# Nanobody design against a bacterial YgiT-type zinc finger domain-containing protein

Target sequence: MKITKSHNLCPLCGGTKKKGKTIFAVDLGFGVVVVREVPATVCSQCGADWIGDSVAKKLEKIVEEARKRHNLVEVMSLSK

Starting nanobody, numbered sequentially along the chain: EVQLVESGGGLVQAGGSLRLSCVASGINLFFYMVAWYRQPPGNERDWVATIYNERIYYADSVKGRFTVSRDNAKNTLYLQMNSLEPEDTATYYCWDHQADIWGQGTLVTVSS

A model of the two together, with the target as the first chain:
Amino acid sequence: MKITKSHNLCPLCGGTKKKGKTIFAVDLGFGVVVVREVPATVCSQCGADWIGDSVAKKLEKIVEEARKRHNLVEVMSLSK
Amino acid sequence: EVQLVESGGGLVQAGGSLRLSCVASGINLFFYMVAWYRQPPGNERDWVATIYNERIYYADSVKGRFTVSRDNAKNTLYLQMNSLEPEDTATYYCWDHQADIWGQGTLVTVSS
Repeated sequence: MKITKSHNLCPLCGGTKKKGKTIFAVDLGFGVVVVREVPATVCSQCGADWIGDSVAKKLEKIVEEARKRHNLVEVMSLSK
Repeated sequence: EVQLVESGGGLVQAGGSLRLSCVASGINLFFYMVAWYRQPPGNERDWVATIYNERIYYADSVKGRFTVSRDNAKNTLYLQMNSLEPEDTATYYCWDHQADIWGQGTLVTVSS
């Protein structure tokens, strides 16, 4: 299978992309952070999903701050 | 700045094994979809494998022979290549799908 560099098509199978939302959970060891309403791309053909670069950077910051707080469980939403 | 640096390439006899590394900086690999590609001499880049979060995908041509793993503490992606064949000869690249960033590549030569 050859994968094109087109951002209009799924990088795994070449199928159609669609927008969606997901829940992203990170186990910190001492606790867990759950982030709801995370924007994601979903391939309608193969079902793979992923978050974009800007969302990934945002989640990384959220997880870094949660690590400092040391709560057993945090649940938050990415919606504005 | 996002950088991906591949290493571990070299010359190996058919049937042998080799482990490639892709060290990332400027991103946390856990949150990114990162892939191994290879470019055989005189040919286009072909997809090899992809890791995203805890999910790993392989091209049919390498299933059962190649294994991808990630070390989050070292922010490093690995490609373990076993049962190598001359057809596996290529420059191997890692690619960050979200940032559209490629590494410089590491050459693997498999001799018969």

All structures and binding outcomes here came from computational prediction, and none was measured in an assay.

## Aromatic side chains across the binder's loops

Step 1 made the CDR3 substitution Trp95Asp, and predicted binding fell relative to the baseline, initially the starting design. Trp95 had only grazed the target's Pro11, yet the variant could not be placed reliably on the target. So faint a contact did not explain the loss, and the large ring may have been supporting the binder's own structure.

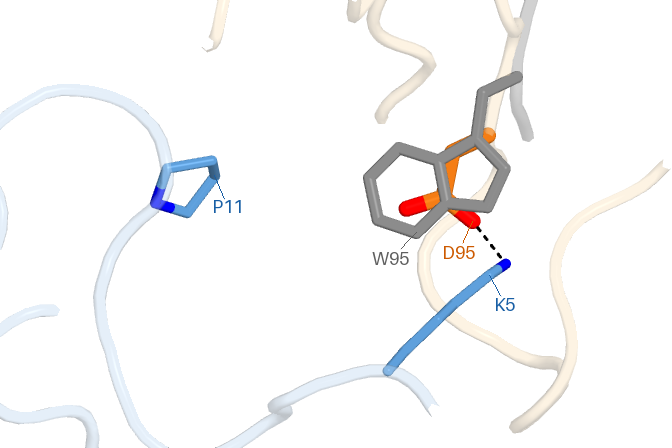
Trp95Asp near the target's Lys5 and Pro11, with the old side chain gray, the new one orange and target residues blue, as in all close-ups. Each close-up shows one of several predicted models, with close polar atoms joined by dashes; the text goes by what most predictions agree on, which may be fewer bonds.

In step 2, calculations indicated that Tyr52His, in CDR2, disfavored complex formation. Tyr52 had rested against the target's Asp49, Trp50 and Ile51 and hydrogen-bonded to the Ile51 backbone. Histidine gave no dependable model of the complex, perhaps because its smaller ring could not provide both the packing and the bond.

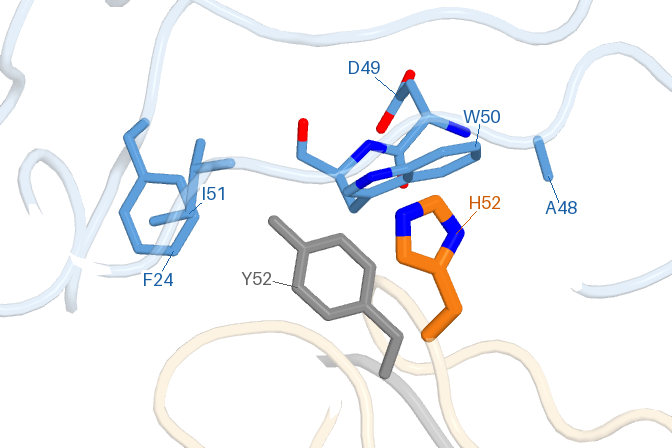
Tyr52His, laid onto the baseline pose, with the target's Phe24, Asp49, Trp50 and Ile51.

With Tyr32Arg in CDR1, step 3 was expected to bind worse. Tyr32 had lain against the target's Asp53 and Ala56, with a hydrogen bond to Asp53. Arginine can pair with aspartate, but no convincing binding mode emerged, suggesting that charge could not replace the tyrosine's shape.

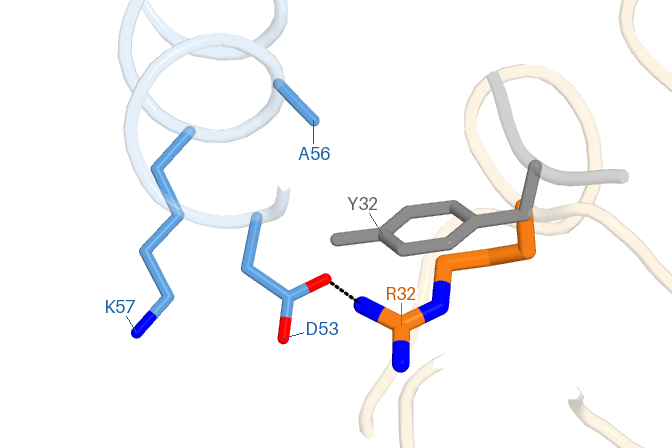
Tyr32Arg with the target's Asp53, Ala56 and Lys57.

Modelling Phe31Met, also in CDR1, suggested poorer binding in step 4. Phe31 had sat in a largely hydrophobic patch formed by the target's Phe24, Ala56, Leu59, Glu60 and Val63. With methionine the binder's position became uncertain, so a flexible nonpolar chain seemed a poor stand-in for a flat ring.

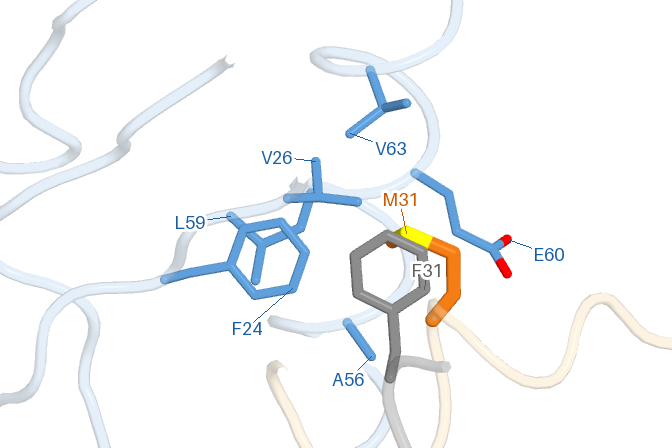
Phe31Met among the target's Phe24, Ala56, Leu59, Glu60 and Val63.

Step 5 combined Phe31Tyr with Ala99Lys in CDR3, and the predicted consequence was a large gain. Tyr31 kept the phenylalanine's contacts except with the target's Val63. Ala99 had made no lasting contact, whereas Lys99 formed a salt bridge with the target's Asp53, despite the like charge of the target's Lys57 nearby. The binder's Trp47 lost touch with the target's Leu12. This step could not apportion credit between the substitutions, and both entered the baseline.

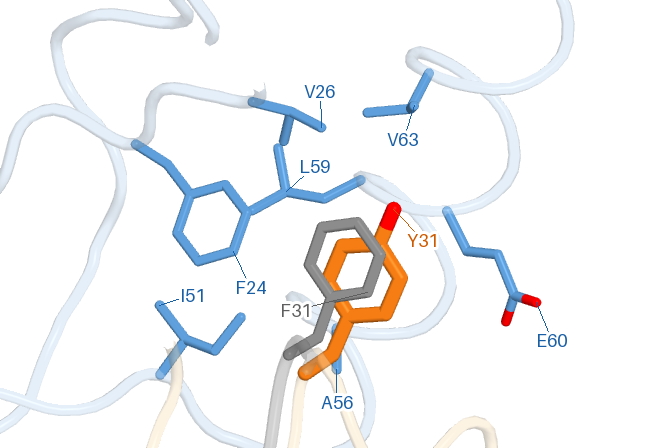
Phe31Tyr with the target's Phe24, Ile51, Ala56, Leu59, Glu60 and Val63.

## The target's Trp50, Leu12 and acidic helix residues

In step 6, His97Leu in CDR3 was computed to reduce affinity. Leucine still leaned on the target's Pro11 and Trp50 but could not reproduce the histidine's hydrogen bond to Trp50. Nonpolar packing alone appeared insufficient here.

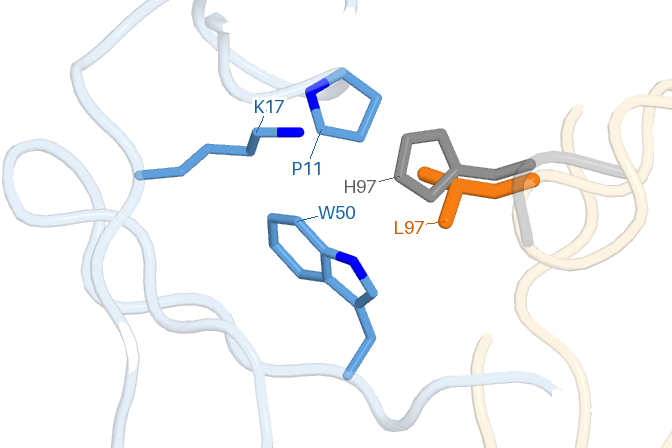
His97Leu with the target's Pro11, Lys17 and Trp50.

With Asn28Gly in CDR1, predicted binding fell sharply in step 7. In the baseline, Asn28 had touched and hydrogen-bonded to the target's Glu60, and the variant had no trustworthy placement. Glycine removed that side chain and may also have loosened the loop carrying the binder's Tyr31 and Tyr32.

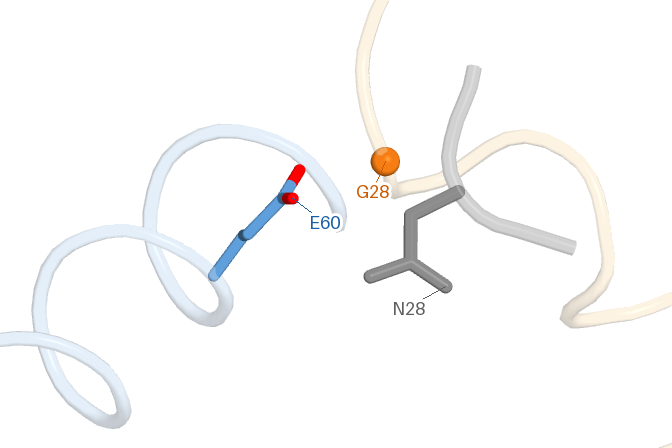
Asn28Gly, laid onto the baseline pose, beside the target's Glu60.

Step 8 repeated Tyr32Arg on the current baseline, and calculations indicated that it strongly disfavored complex formation. The tyrosine's contacts with the target's Asp53 and Ala56 were again given up without a credible complex to replace them. The substitutions from step 5 had not made this ring dispensable.

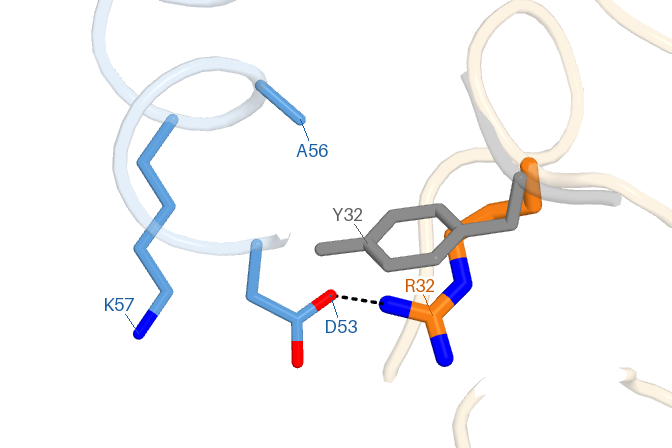
Tyr32Arg with the target's Asp53, Ala56 and Lys57.

With Tyr57Leu in CDR2, step 9 was expected to bind worse. Both the old and new side chains met the target's Leu12, so the contacts did not account for the difference.

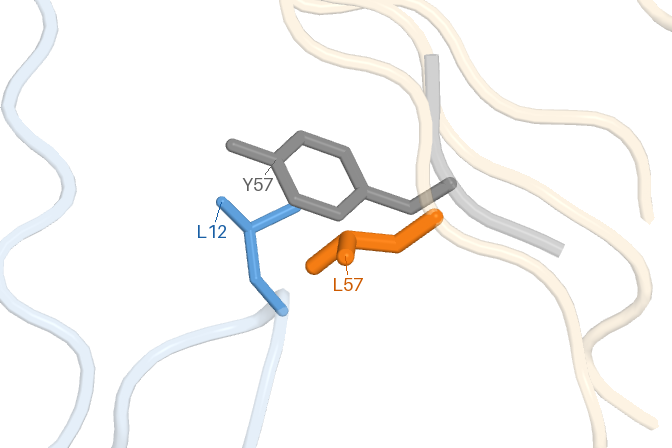
Tyr57Leu beside the target's Leu12.

## CDR2 at the target's Trp50 and Ile51

Modelling Tyr52Ser suggested much poorer binding in step 10. Serine only brushed the target's Asp49, giving up the tyrosine's packing on Trp50 and its hydrogen bond to the Ile51 backbone. It offered a hydroxyl but presumably lacked the reach to use it. The binder's Trp47 regained contact with the target's Leu12, which did not compensate.

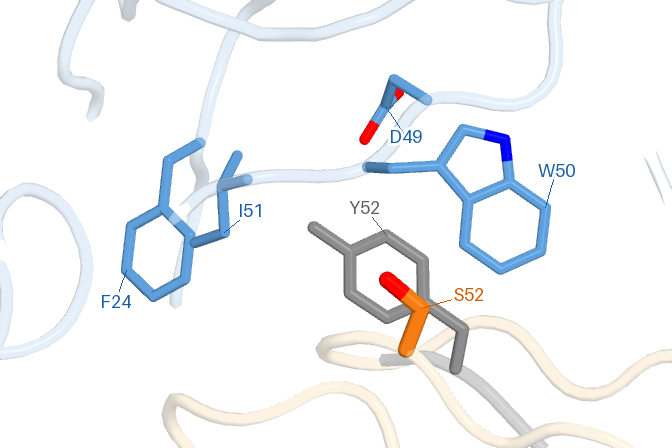
Tyr52Ser with the target's Phe24, Asp49, Trp50 and Ile51.

Step 11 tried Tyr52Ile, and the predicted result was a loss. Isoleucine preserved contact with the target's Trp50 but not the bond to Ile51. The binder's Met33 gained contacts with the target's Pro11 and Leu12, and its Trp47 with Leu12. Taken with histidine and serine, this suggested that position 52 needed both bulk and a well-placed polar tip.

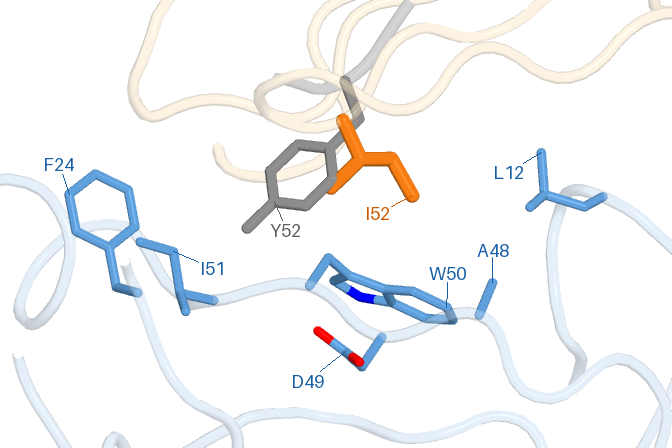
Tyr52Ile with the target's Leu12, Phe24, Asp49, Trp50 and Ile51.

## The CDR1 and CDR3 contacts

In step 12, Tyr31Leu was computed to reduce affinity greatly. Tyr31 had nestled among the target's Phe24, Ala56, Leu59 and Glu60, while the leucine variant found no reliable position. As with methionine, hydrophobicity without an aromatic ring seemed inadequate.

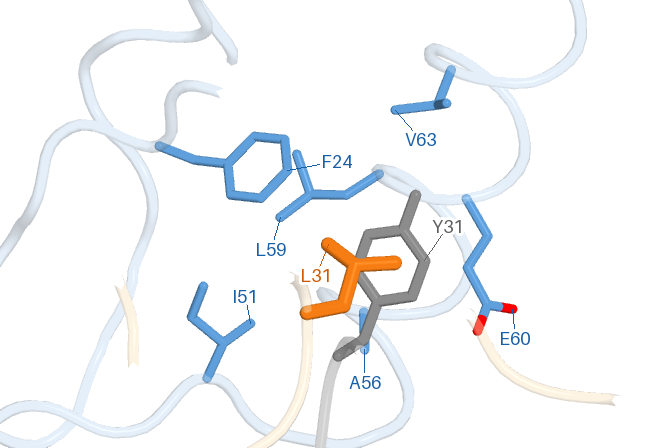
Tyr31Leu among the target's Phe24, Ile51, Ala56, Leu59, Glu60 and Val63.

With His97Tyr in place, predicted binding rose in step 13. Tyrosine retained the packing on the target's Pro11 and Trp50 and exchanged the hydrogen bond to Trp50 for one to Lys17, plausibly through its longer reach. Elsewhere the binder's Met33, Tyr37 and Trp47 picked up the target's Pro11, Ile3 and Met1, respectively, while the binder's Thr50 left the target's Leu12. Tyr97 joined the baseline.

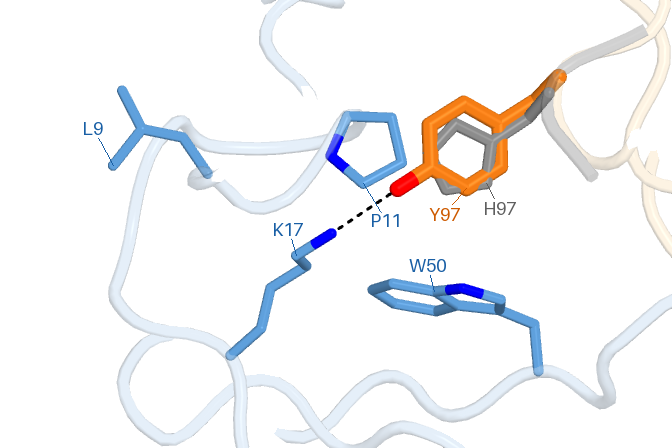
His97Tyr with the target's Leu9, Pro11, Lys17 and Trp50.

Step 14 paired Tyr32Lys with Tyr97Met, and calculations indicated that this strongly disfavored complex formation. It removed the ring bonded to the target's Asp53 and the ring bonded to its Lys17, and no dependable complex resulted. Neither substitution could be blamed individually.

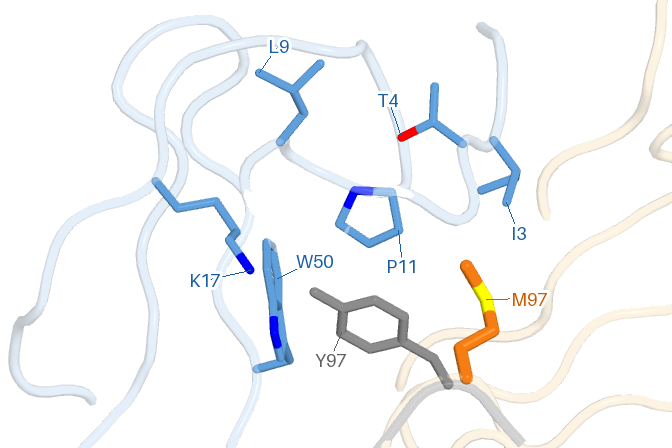
Tyr97Met, laid onto the baseline pose, with the target's Ile3, Leu9, Pro11, Lys17 and Trp50.

With Tyr32Leu, step 15 was expected to bind far worse. Leucine could not supply the hydrogen bond to the target's Asp53, and the binding mode was again unresolved. Since a nonpolar side chain had now fared poorly as well as a charged one, the site probably relied on ring and hydroxyl together.

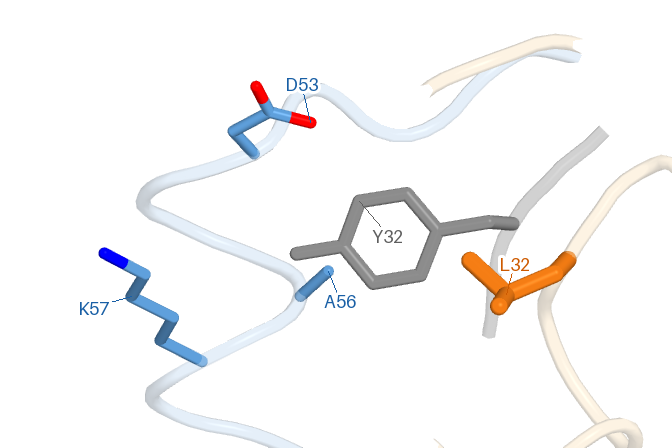
Tyr32Leu with the target's Asp53, Ala56 and Lys57.

Modelling Asn28His together with Trp95Asp suggested much poorer binding in step 16. His28 scarcely reached the target's Glu60 and lost the hydrogen bond. Asp95 formed a salt bridge with the target's Lys5, where Trp95 had packed, but the whole binder shifted. Its Tyr31 lost the target's Ile51 and Ala56, and its Tyr37 lost Ile3, while its Thr50 and Tyr52 gained the target's Leu12 and Asp49, respectively. Either substitution could have been responsible, and the new salt bridge did not rescue the pair.

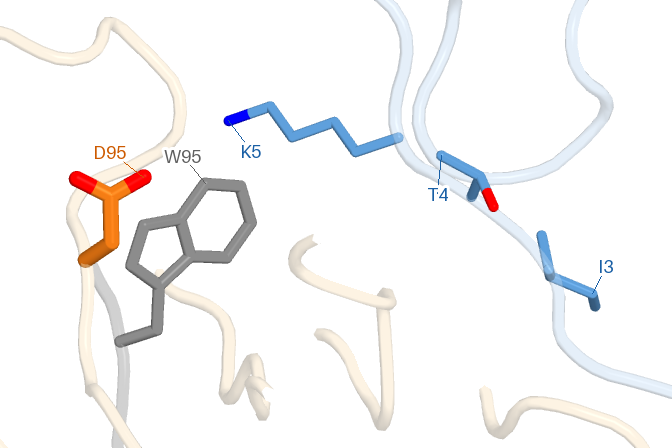
Trp95Asp with the target's Ile3, Thr4 and Lys5.

## Around the target's Phe24 and Pro11

Step 17 introduced Asn53Arg in CDR2, and the predicted consequence was a gain. The binder's Asn53 had hardly met the target's Phe24, whereas arginine lay against it and hydrogen-bonded to the backbone of the target's Ala25. Its length and hydrogen-bonding tip probably suited this strand. The binder's Thr50 moved from the target's Ile3 to Leu12, and the binder's Tyr57 lost the target's Met1. Arg53 was kept in the baseline.

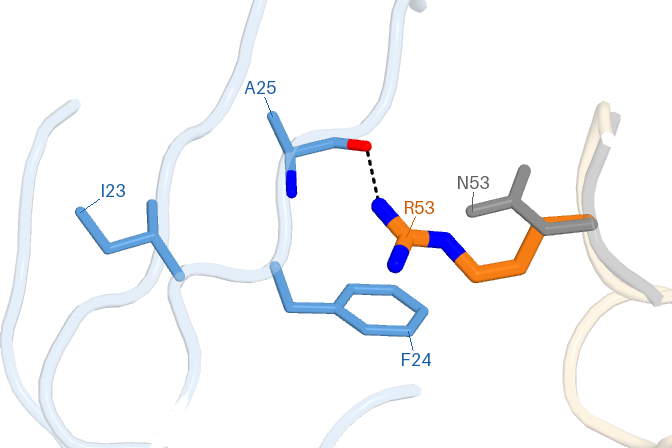
Asn53Arg with the target's Ile23, Phe24 and Ala25.

In step 18, the reversion Tyr31Phe was computed to reduce affinity greatly. Phenylalanine kept the ring's contacts and added the target's Ile51. The binder also gained a salt bridge from Arg53 to the target's Asp49, packing from Trp95 on the target's Ile3, and a backbone hydrogen bond between Tyr97 and the target's Lys5.

However, the binder's Asn28 lost its bond to the target's Glu60, and its Tyr32 no longer packed against the target's Asp53 and Ala56. The Tyr31 hydroxyl had shown no hydrogen bond to the target, so it may have helped by positioning CDR1. This step isolated a benefit of Tyr31 in this baseline, leaving the contribution of Lys99 untested.

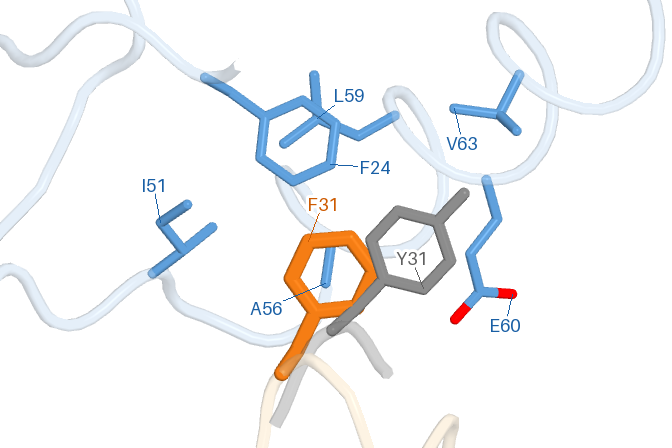
Tyr31Phe among the target's Phe24, Ile51, Ala56, Leu59, Glu60 and Val63.

With Tyr97Asn in place, predicted binding dropped steeply in step 19, and the complex could not be modelled reliably. Asparagine was polar but probably too small to cover the target's Pro11 and Trp50 while reaching Lys17. Together with the leucine result, this pointed to a need for a ring bearing a polar group.

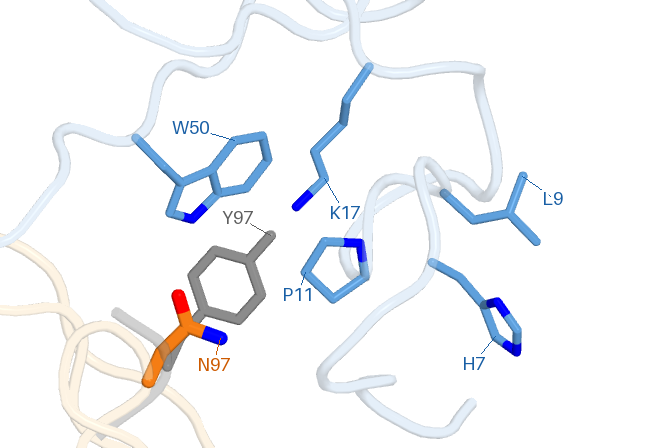
Tyr97Asn with the target's His7, Leu9, Pro11, Lys17 and Trp50.

## What the target wants from a binder

The best design came from step 17 and carried Phe31Tyr, Asn53Arg, His97Tyr and Ala99Lys. It was predicted to bind far better than the starting nanobody, with a confidently modelled interface.

Final sequence: EVQLVESGGGLVQAGGSLRLSCVASGINLFYYMVAWYRQPPGNERDWVATIYRERIYYADSVKGRFTVSRDNAKNTLYLQMNSLEPEDTATYYCWDYQKDIWGQGTLVTVSS

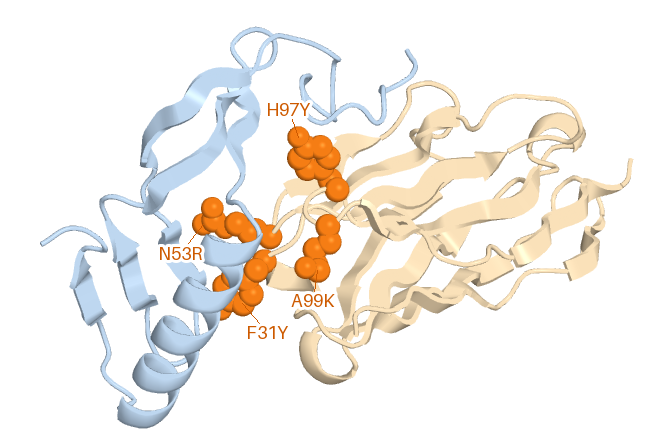
The final complex, with the target pale blue, the binder pale orange and side chains that differ from the start as orange spheres.

The predictions favored an interface carried by tyrosines. In CDR1, Tyr31 covered the patch around the target's Phe24 and Leu59, and Tyr32 combined packing on the target's Ala56 with a bond to its Asp53. The binder's Tyr52 and Tyr97 both rested on the target's Trp50, bonding respectively to its Ile51 backbone and its Lys17. Tyrosine was also preferred to leucine at binder position 57, for unclear reasons.

Around these rings, the models favored polar side chains that could reach a partner: Asn28 for the target's Glu60, and Arg53 for its Phe24 and Ala25 backbone. Lys99, paired with the target's Asp53, belonged to the favored design but was never assessed alone.

The predictions argued against replacing these tyrosines with aliphatic, small polar or flexible charged residues, and even against removing the hydroxyl at position 31. They also favored leaving Asn28 and Trp95 in place. New contacts, salt bridges included, did not improve predicted binding when established CDR1 contacts were lost along the way.